# Antibody mutations at the interface with an iron-only hydrogenase system regulator

The target was the iron-only hydrogenase system regulator from Eubacteriales, or possibly one domain of it.

Target sequence: MSAEVENRIAVISIIIEELKNAGRINELLSENAEHIIGRMGIPHRHRDLSIICIVLDAPMDVVSSLSGKIGMIDGVTSKTVTGKKSYKNQKPF

Starting antibody Fv, numbered sequentially along each chain: VH: EVKLEESGGGLVQPGGSMKLSCVASGFKGYVYDINWVRQSPEKGLEWVAEINVNVYIDVTYYAESVKGRFTISSDKSKRSVYLQMNNLRAEDTGIYFCSLDFFDQVYWGQGTLVTVSS VL: QAVVTQESALTTSPGETVTLTCRSSTGAVTYLDMPNWVQEKPDHLFTGLIGGTDYLIPGVPARFSGSLIGDKAALTITGAQTDDEAIYFCALLDDNHWVFGGGTKLTVL

Predicted complex (target, then binder):
């Protein structure tokens, strides 16, 4: 049995100012949906922007890849916070 | 292939109760939204209720016309969503559809007929 | 609550481009109104086409596209086919409630 891959808890905060790019973000999230344990979305109509917070339980290469892909999208600001602890059991709940 | 299947419709008298089920399959993930939408000749398509399913906390919303009478809930282990309908009225008659929203990918079931009649 | 308005009927021909529109009584339609487009065929067969303004749902033919045109959401069929004859509904998100339009009956002759 391999114990080389361990999961981490991460939170990705996403601010979408170029709303035409929300579809690309949702596509990236759907491709990683097995690692997502929570999502909160706010359509902030006053500022014409959208806010998404995603909670992940995933290997670090998944967290890093998803974070990097989101960060490359025009009109999107994101930050990722990663918990310090690793977990050998890869089931998120 | 994403699939939705509604069940539980039928004939019920005014004032009666009925529970609809929606089973979703063919996708991987724990976060998704389910909407109940009904269709009638008089009102066309009418949104009824929504549940935002997450691993731990579900958030629910209801149309004003059903608030206090209908309750939406989930059984995450079965990927099932339920619509408990109480104090049914003739105007609740229609074909009830569940609709899955999975990261803007929207899918519909085949519907289940609810008839509220004496 | 918003009132969502669509053309009641439109007629097109095979191979033509047709655009259906969706207007809100509360103002201009934006991406944050989450315009959704759904097709109804006989016997109450609903198929989602567009999610969130312009997202083409996987498996939907590429001739369908969603956009914002002026103050309205729009569904465009580029190169209409006879089997596109159907009723098309739009839905907008108004304060956590979905509001459906009355539907547009598209005839392809």
């Amino acid at each position: 049995m391999s114990a080389e891959v361990e999961n981490r808890i991460a939170v990705i905060s996403i601010i979408i100012e170029e709303l035409k790019n929300a579809g690309r973000i949702n596509e990236l999230l759907s491709e990683n949906a097995e690692h997502i344990i929570g999502r909160m979305g706010i359509p902030h109509r006053h500022r014409d922007l959208s806010i998404i917070c995603i909670v992940l339980d995933a290997p670090m290469d998944v967290v890093s890849s998803l974070s990097g892909k989101i960060g490359m999208i025009d009109g999107v600001t994101s930050k990722t916070v990663t918990g310090k602890k690793s977990y050998k059991n890869q089931k998120p709940f | 292939e994403v699939k939705l299947e509604e069940s539980g419709g039928g004939l019920v008298q005014p004032g009666g109760s009925m529970k609809l089920s929606c089973v979703a399959s063919g996708f991987k993930g724990y976060v998704y939204d389910i909407n109940w939408v009904r269709q009638s000749p008089e009102k066309g398509l009418e949104w009824v209720a929504e549940i935002n399913v997450n691993v731990y906390i579900d958030v629910t919303y209801y149309a004003e016309s059903v608030k206090g009478r209908f309750t939406i809930s989930s059984d995450k282990s079965k990927r099932s969503v339920y619509l408990q309908m109480n104090n049914l009225r003739a105007e609740d008659t229609g074909i009830y559809f569940c609709s899955l929203d999975f990261f803007d990918q929207v899918y519909w079931g085949q519907g289940t007929l609810v008839t509220v009649s004496s | 609550q918003a009132v969502v308005t669509q053309e009641s009927a439109l007629t097109t021909s095979p191979g033509e481009t047709v655009t259906l529109t969706c207007r809100s009584s509360t103002g201009a339609v934006t991406y944050l109104d989450m315009p959704n487009w759904v097709q109804e065929k006989p016997d109450h067969l609903f198929t989602g086409l567009i999610g969130g303004t312009d997202y083409l749902i996987p498996g939907v033919p590429a001739r369908f596209s969603g956009s914002l045109i002026g103050d309205k959401a729009a569904l465009t069929i580029t190169g209409a086919q006879t089997d596109d004859e159907a009723i098309y509904f739009c839905a907008l998100l108004d304060d956590n409630h979905w509001v459906f339009g009355g539907g547009t009956k598209l005839t392809v002759l």

Nothing here was measured in an experiment; all structures and effects on binding are computational predictions.

## CDR-H3 and the target's helical face

The first mutant carried heavy-chain Q105R in CDR-H3, where Gln105 had hydrogen-bonded to the target's Ser30. Predicted affinity was essentially unchanged. Arg105 kept that bond and added a salt bridge to target Glu27, while heavy-chain Asp104 settled against target Asn26 and light-chain Tyr55 against target Gly23. Charged groups give up favorable interactions with water when they pair, which may explain why the bridge brought no net gain. The starting design remained the parent sequence, the best design so far and the base for the next mutant.

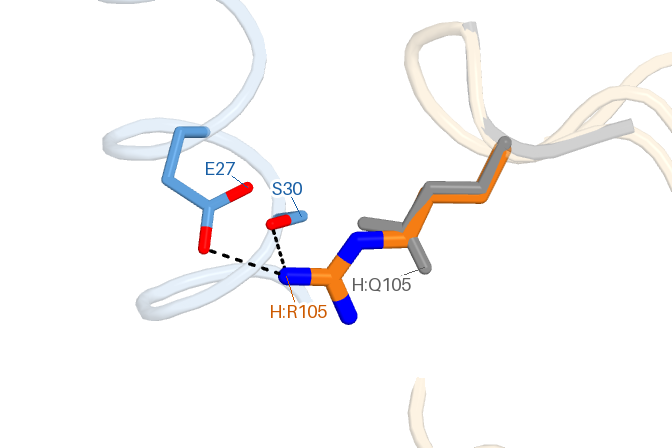
Heavy-chain Q105R beside target Glu27 and Ser30, with the old side chain in gray, the new one in orange and the target's residues in blue. Here and below, any dashes link polar atoms that lie close in one sampled model; only those that persist from model to model count as bonds in the text.

Heavy-chain F102Y+F103P changed two neighboring rings in the same loop. Phe102 had rested on target Ala33, and Phe103 had lain across target Asn26, Leu29, Ser30, Ile36 and Arg39. The pair was predicted to destabilize the complex severely. No reliable binding arrangement emerged, so there were no new contacts to inspect. Proline removes a broad aromatic surface and constrains the backbone, making it a plausible culprit, but the two mutations were not separated.

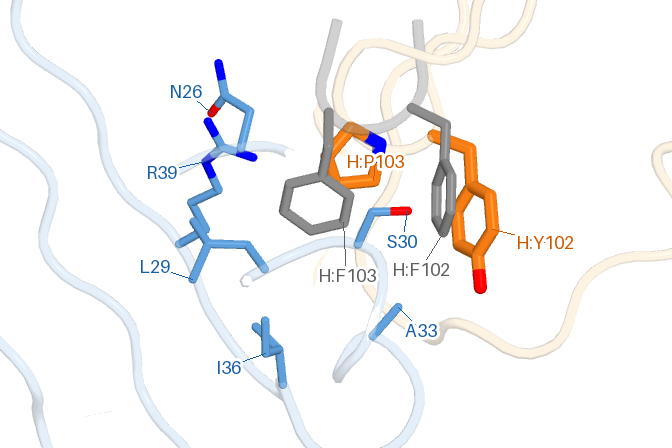
Heavy-chain F102Y+F103P with target Asn26, Leu29, Ser30, Ala33, Ile36 and Arg39.

## The light-chain loops and CDR-H1

Light-chain Y31E replaced a CDR-L1 tyrosine that had packed against the target's helical residues Leu19 and Lys20. The mutation was computed to be unfavorable. Glu31 still touched Leu19 but lost Lys20, forming no salt bridge despite their opposite charges. A flat ring probably covered the leucine and the hydrocarbon stem of the lysine better than a carboxylate could.

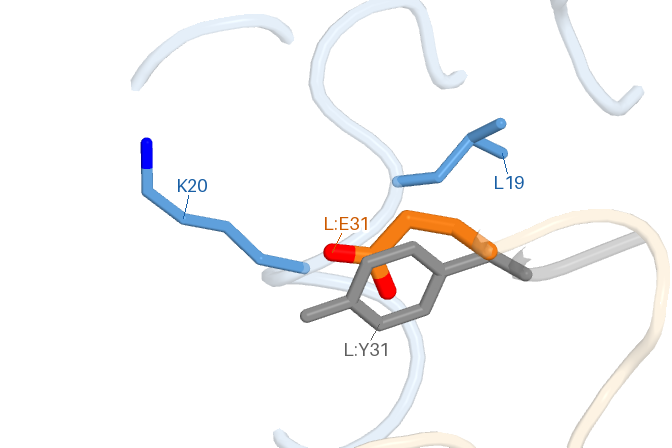
Light-chain Y31E with target Leu19 and Lys20.

In CDR-L3, light-chain H97Y altered a histidine that had made no lasting contact with the target. The predicted effect was neutral. Tyr97 did not engage the target either, which likely explains the indifference, and the parent sequence kept its histidine.

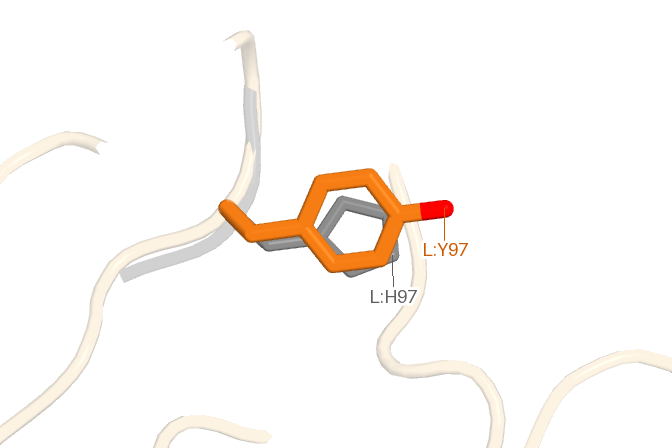
Light-chain H97Y, with no target residue close enough to be drawn.

Heavy-chain V31E put a charge in CDR-H1, where Val31 had sat against target Ile36, Ile37 and Gly38 at the start of a strand. Predicted affinity fell. Glu31 touched Gly38 and Arg39 but left both isoleucines. Heavy-chain Lys76 picked up a contact with target Phe93, while hydrogen bonds from heavy-chain Asn54 to the target's Arg39 backbone and from the light-chain Leu93 backbone to target Arg45 disappeared. The nonpolar patch seemed to suit a compact hydrophobic side chain better, even with an arginine nearby.

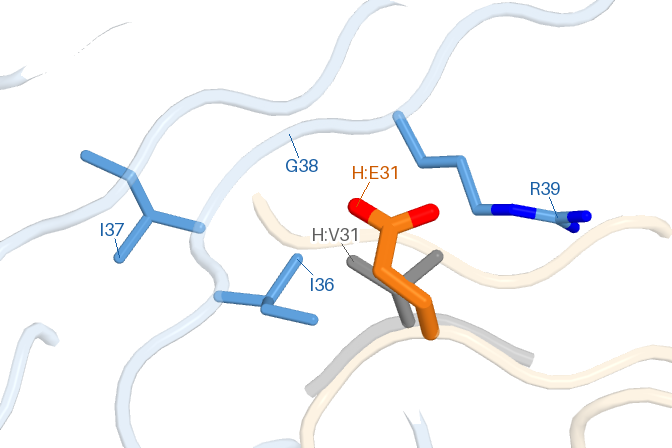
Heavy-chain V31E with target Ile36, Ile37, Gly38 and Arg39.

Light-chain Y31L+L32S made two adjacent CDR-L1 residues smaller. Tyr31 had covered target Leu19 and Lys20, while Leu32 had nestled among target Leu19, Pro43, Arg45 and Asp48 and hydrogen-bonded to Arg45 through its backbone. The predicted effect was strongly negative. Leu31 reached only Leu19, and Ser32 kept only its packing and backbone bond with Arg45. The loop had probably lost too much nonpolar surface, although each mutation's share was unknown.

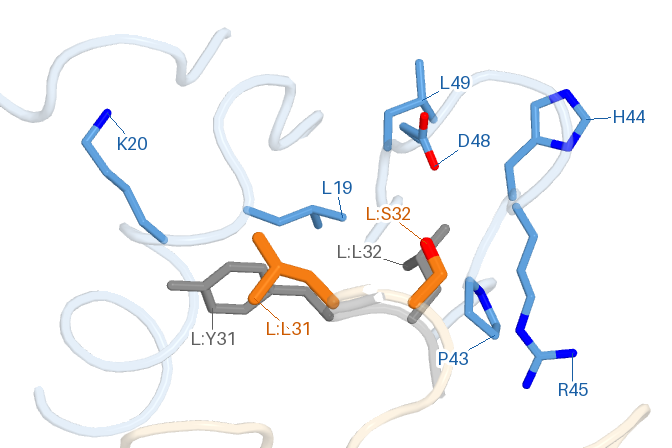
Light-chain Y31L+L32S with target Leu19, Lys20, Pro43, Arg45 and Asp48.

Heavy-chain D33W introduced a large ring at a CDR-H1 position where aspartate had held no steady contact with the target. This mutation was expected to hurt binding. Trp33 did pack against target Arg39, so the contacts alone did not explain the loss. Its bulk may have fitted poorly, or the negative charge may have been useful near the arginine.

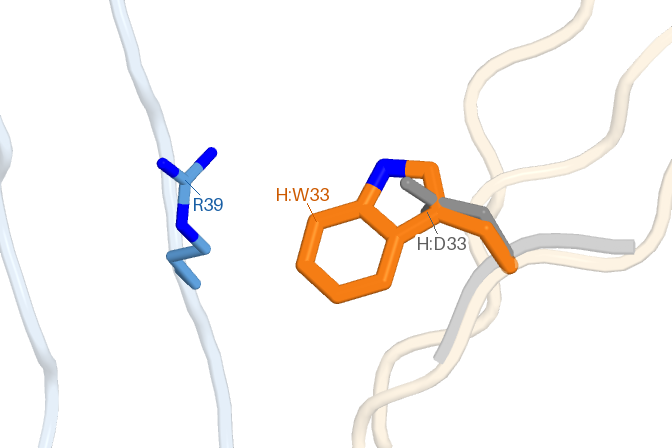
Heavy-chain D33W beside target Arg39.

Light-chain L32N exchanged the leucine lying among target Leu19, Pro43, Arg45 and Asp48 for a polar residue of similar size. It was predicted to destabilize the complex. Asn32 retained Pro43, Arg45 and the backbone bond, and added a hydrogen bond to the backbone of target Leu49, but it lost Leu19 and Asp48. The new bond apparently could not make up for the lost hydrophobic packing.

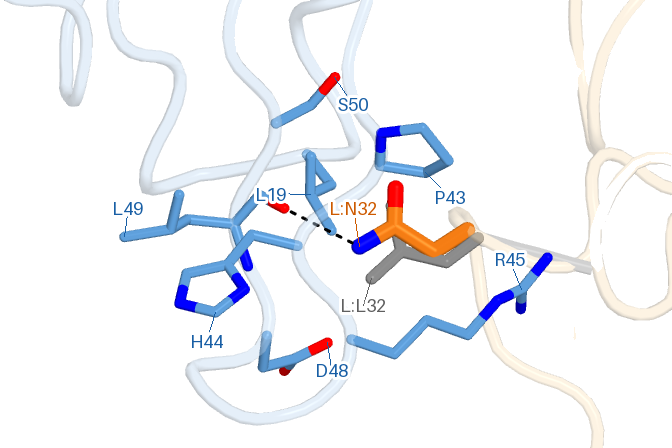
Light-chain L32N with target Leu19, Pro43, Arg45, Asp48 and Leu49.

## The target's strand, helix and Arg45 region

Heavy-chain N54V+D104Q altered two polar contacts. Asn54 in CDR-H2 had hydrogen-bonded to the backbone of target Arg39, and Asp104 in CDR-H3 to target Asn26. Predicted affinity stayed about level, and neither mutation was carried forward. Val54 lost the bond and only grazed target Ile37. Gln104 both bonded to and packed against Asn26, and light-chain Tyr55 met target Gly23. A loss at one site could have offset a gain at the other, or both changes could have mattered little.

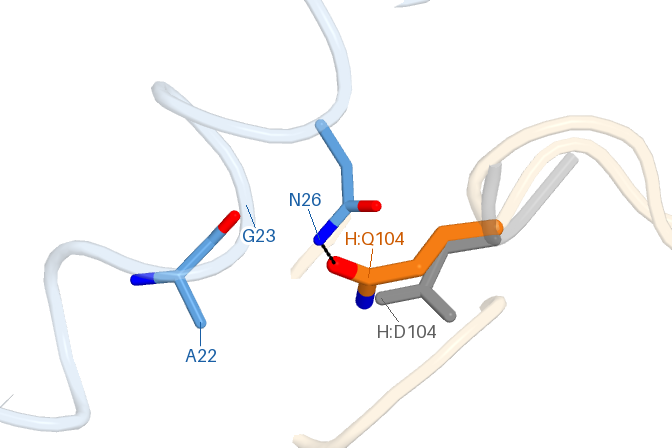
Heavy-chain D104Q with target Ala22, Gly23 and Asn26.

Heavy-chain F103L, a single mutation, removed the ring spanning target Asn26, Leu29, Ser30, Ile36 and Arg39. Predicted affinity fell sharply, and the antibody could no longer be placed on the target with confidence. Because leucine is also hydrophobic, the result suggested that this site needed the size and flat shape of an aromatic ring. It also fitted the earlier outcome with proline here.

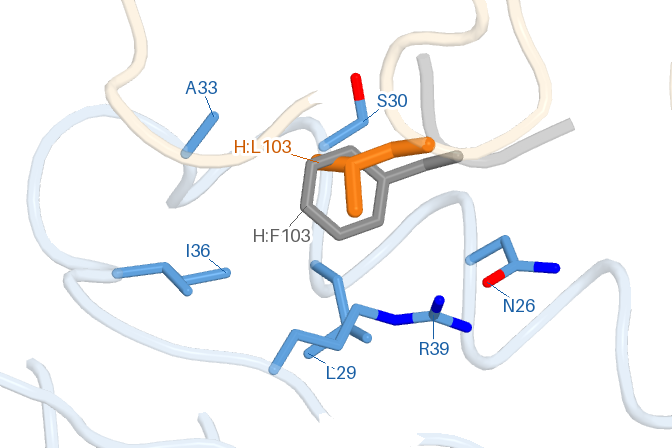
Heavy-chain F103L with target Asn26, Leu29, Ser30, Ile36 and Arg39.

Light-chain Y31M+D33Q replaced both the tyrosine on target Leu19 and Lys20 and an aspartate that had formed a salt bridge with target Arg45. The combination was computed to be unfavorable. Met31 kept both of the tyrosine's partners, but Gln33 merely brushed Arg45, and light-chain Leu32 lost its backbone bond to that arginine. Heavy-chain Tyr30 also left target Glu34, while heavy-chain Val55 and Lys76 gained contacts with target Pro92 and Phe93, respectively. A looser hold on Arg45 was a likely contributor, though the missing ring could also have mattered.

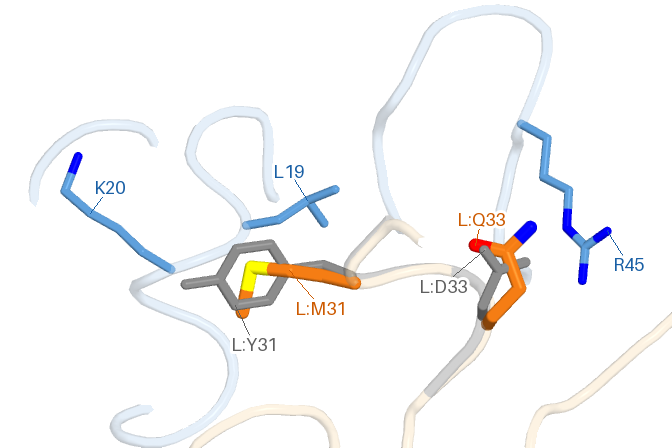
Light-chain Y31M+D33Q with target Leu19, Lys20 and Arg45.

Heavy-chain N54Q added one methylene group to the CDR-H2 amide that had bonded to the backbone of target Arg39. The predicted effect was positive, and this mutant became the parent sequence. Gln54 made the same hydrogen bond, so the contacts offered no clear explanation. The longer side chain may have reached the strand with less strain.

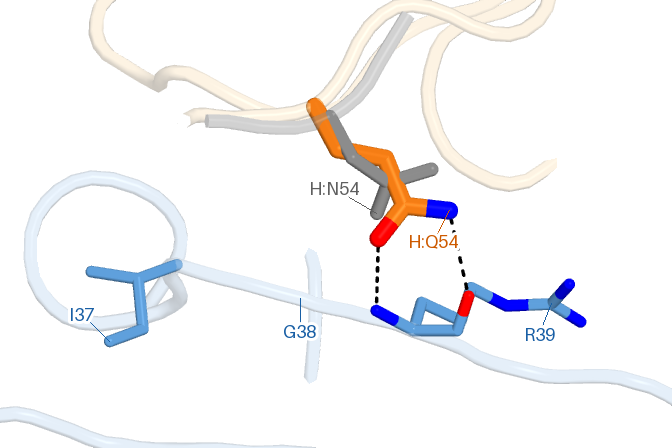
Heavy-chain N54Q with target Ile37, Gly38 and Arg39.

On that background, light-chain L32E placed an acid where leucine had packed against target Leu19, Pro43, Arg45 and Asp48. It was expected to hurt binding badly. Glu32 kept Leu19, Arg45 and the backbone bond, and gained a hydrogen bond to the backbone of target Leu49. However, it lost Pro43 and Asp48 and formed no salt bridge with Arg45. As with asparagine and serine, a polar group seemed a poor substitute for leucine, and a partly buried negative charge near Asp48 may have added to the cost.

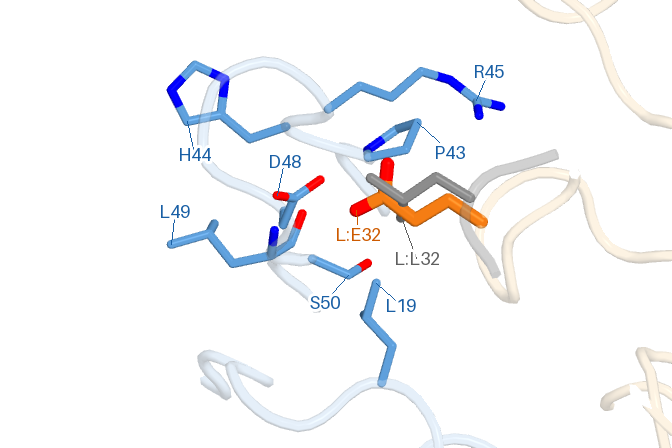
Light-chain L32E with target Leu19, Pro43, Arg45, Asp48 and Leu49.

## The helical surface from Leu19 to Ala33

Heavy-chain D104F swapped the aspartate that had hydrogen-bonded to target Asn26 for an aromatic residue. The mutation was predicted to stabilize the complex, and it joined N54Q in the parent sequence. Phe104 gave up the bond but lay against target Ala22, Gly23 and Asn26, while light-chain Leu32 gained a contact with target Leu49. Alanine and glycine leave a shallow, open patch on a helix, and covering it with a ring was probably worth more than the polar contact.

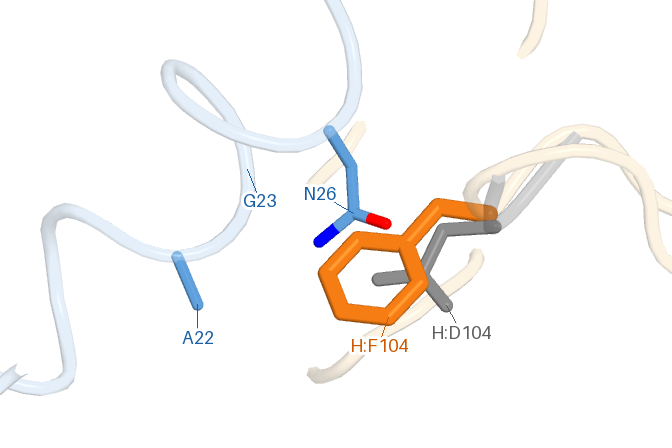
Heavy-chain D104F with target Ala22, Gly23 and Asn26.

Heavy-chain F103Y+Q105R then changed the residues on either side of Phe104. In this parent sequence, Phe103 had touched target Asn26, Leu29, Ser30 and Ile36, and Gln105 had bonded to target Ser30. Predicted affinity rose, and both mutations were carried forward. Tyr103 preserved the ring's contacts and also reached target Ala33 and Arg39. Arg105 kept the Ser30 bond and formed a salt bridge with target Glu27, which also gained a hydrogen bond from light-chain Tyr55. Q105R alone had been neutral, but that was before N54Q and D104F, so the benefit could have come from the tyrosine, from the arginine in its new setting, or from both.

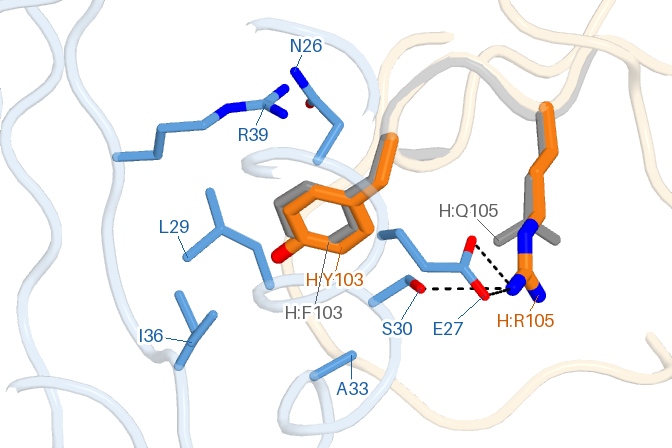
Heavy-chain F103Y+Q105R with target Asn26, Glu27, Leu29, Ser30, Ala33, Ile36 and Arg39.

Light-chain Y31K put a flexible, positively charged side chain in place of the ring on target Leu19 and Lys20. The mutation was computed to be unfavorable and was not kept. Lys31 touched the same residues, so any difference presumably lay in the quality of the packing or in repulsion from Lys20. Together with the glutamate, leucine and methionine mutants, it pointed to a preference for the aromatic ring.

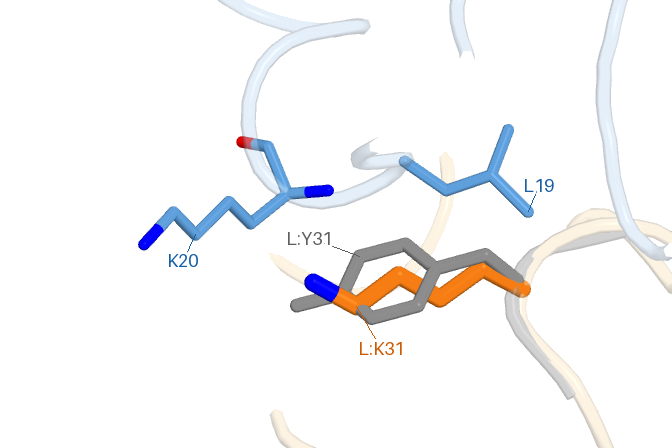
Light-chain Y31K with target Leu19 and Lys20.

## The whole interface

The best design overall carried heavy-chain N54Q+F103Y+D104F+Q105R and the original light chain. Its interface was modelled with confidence, and its predicted affinity was far higher than that of the starting antibody.

Final sequence: VH: EVKLEESGGGLVQPGGSMKLSCVASGFKGYVYDINWVRQSPEKGLEWVAEINVQVYIDVTYYAESVKGRFTISSDKSKRSVYLQMNNLRAEDTGIYFCSLDFYFRVYWGQGTLVTVSS VL: QAVVTQESALTTSPGETVTLTCRSSTGAVTYLDMPNWVQEKPDHLFTGLIGGTDYLIPGVPARFSGSLIGDKAALTITGAQTDDEAIYFCALLDDNHWVFGGGTKLTVL

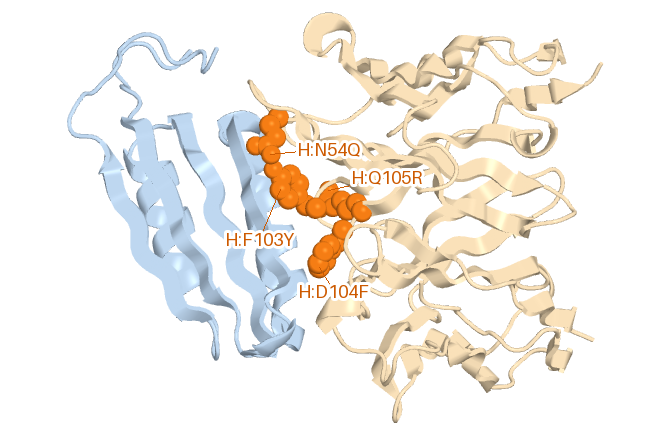
The whole final complex, with the target in pale blue, the antibody in pale orange and the side chains that differ from the start as orange spheres.

On the target's helical face, the predictions favored aromatic side chains from CDR-H3. Heavy-chain position 103 needed a ring, with tyrosine in the best design, to span the surface from target Asn26 to Ile36 and Arg39. Phenylalanine at heavy-chain 104 suited the patch at target Ala22 and Gly23. Beside these, heavy-chain Phe102 rested on target Ala33, and heavy-chain Arg105 and light-chain Tyr55 engaged target Glu27, although the arginine showed no benefit alone.

Along the target's strand, the predictions favored a small hydrophobic residue at heavy-chain 31 and glutamine at heavy-chain 54. Heavy-chain Asp33 formed a salt bridge with target Arg39 in the final model. Heavy-chain Val55 made a backbone hydrogen bond with target Ile37, and heavy-chain Tyr30 packed against target Glu34, Pro92 and Phe93, but neither was varied.

In the light chain, the predictions favored keeping Tyr31 over target Leu19 and Lys20, and Leu32 between target Leu19 and Pro43. They also supported, less directly, keeping light-chain Asp33 paired with target Arg45.

The changes they argued against were removing the ring at heavy-chain 103 or light-chain 31, making light-chain 32 polar, and placing tryptophan at heavy-chain 33. Glutamate at heavy-chain 31 or light-chain 31 or 32 was also disfavored, despite a basic target residue near each: at those sites, nonpolar packing appeared to matter more than a possible charge pair.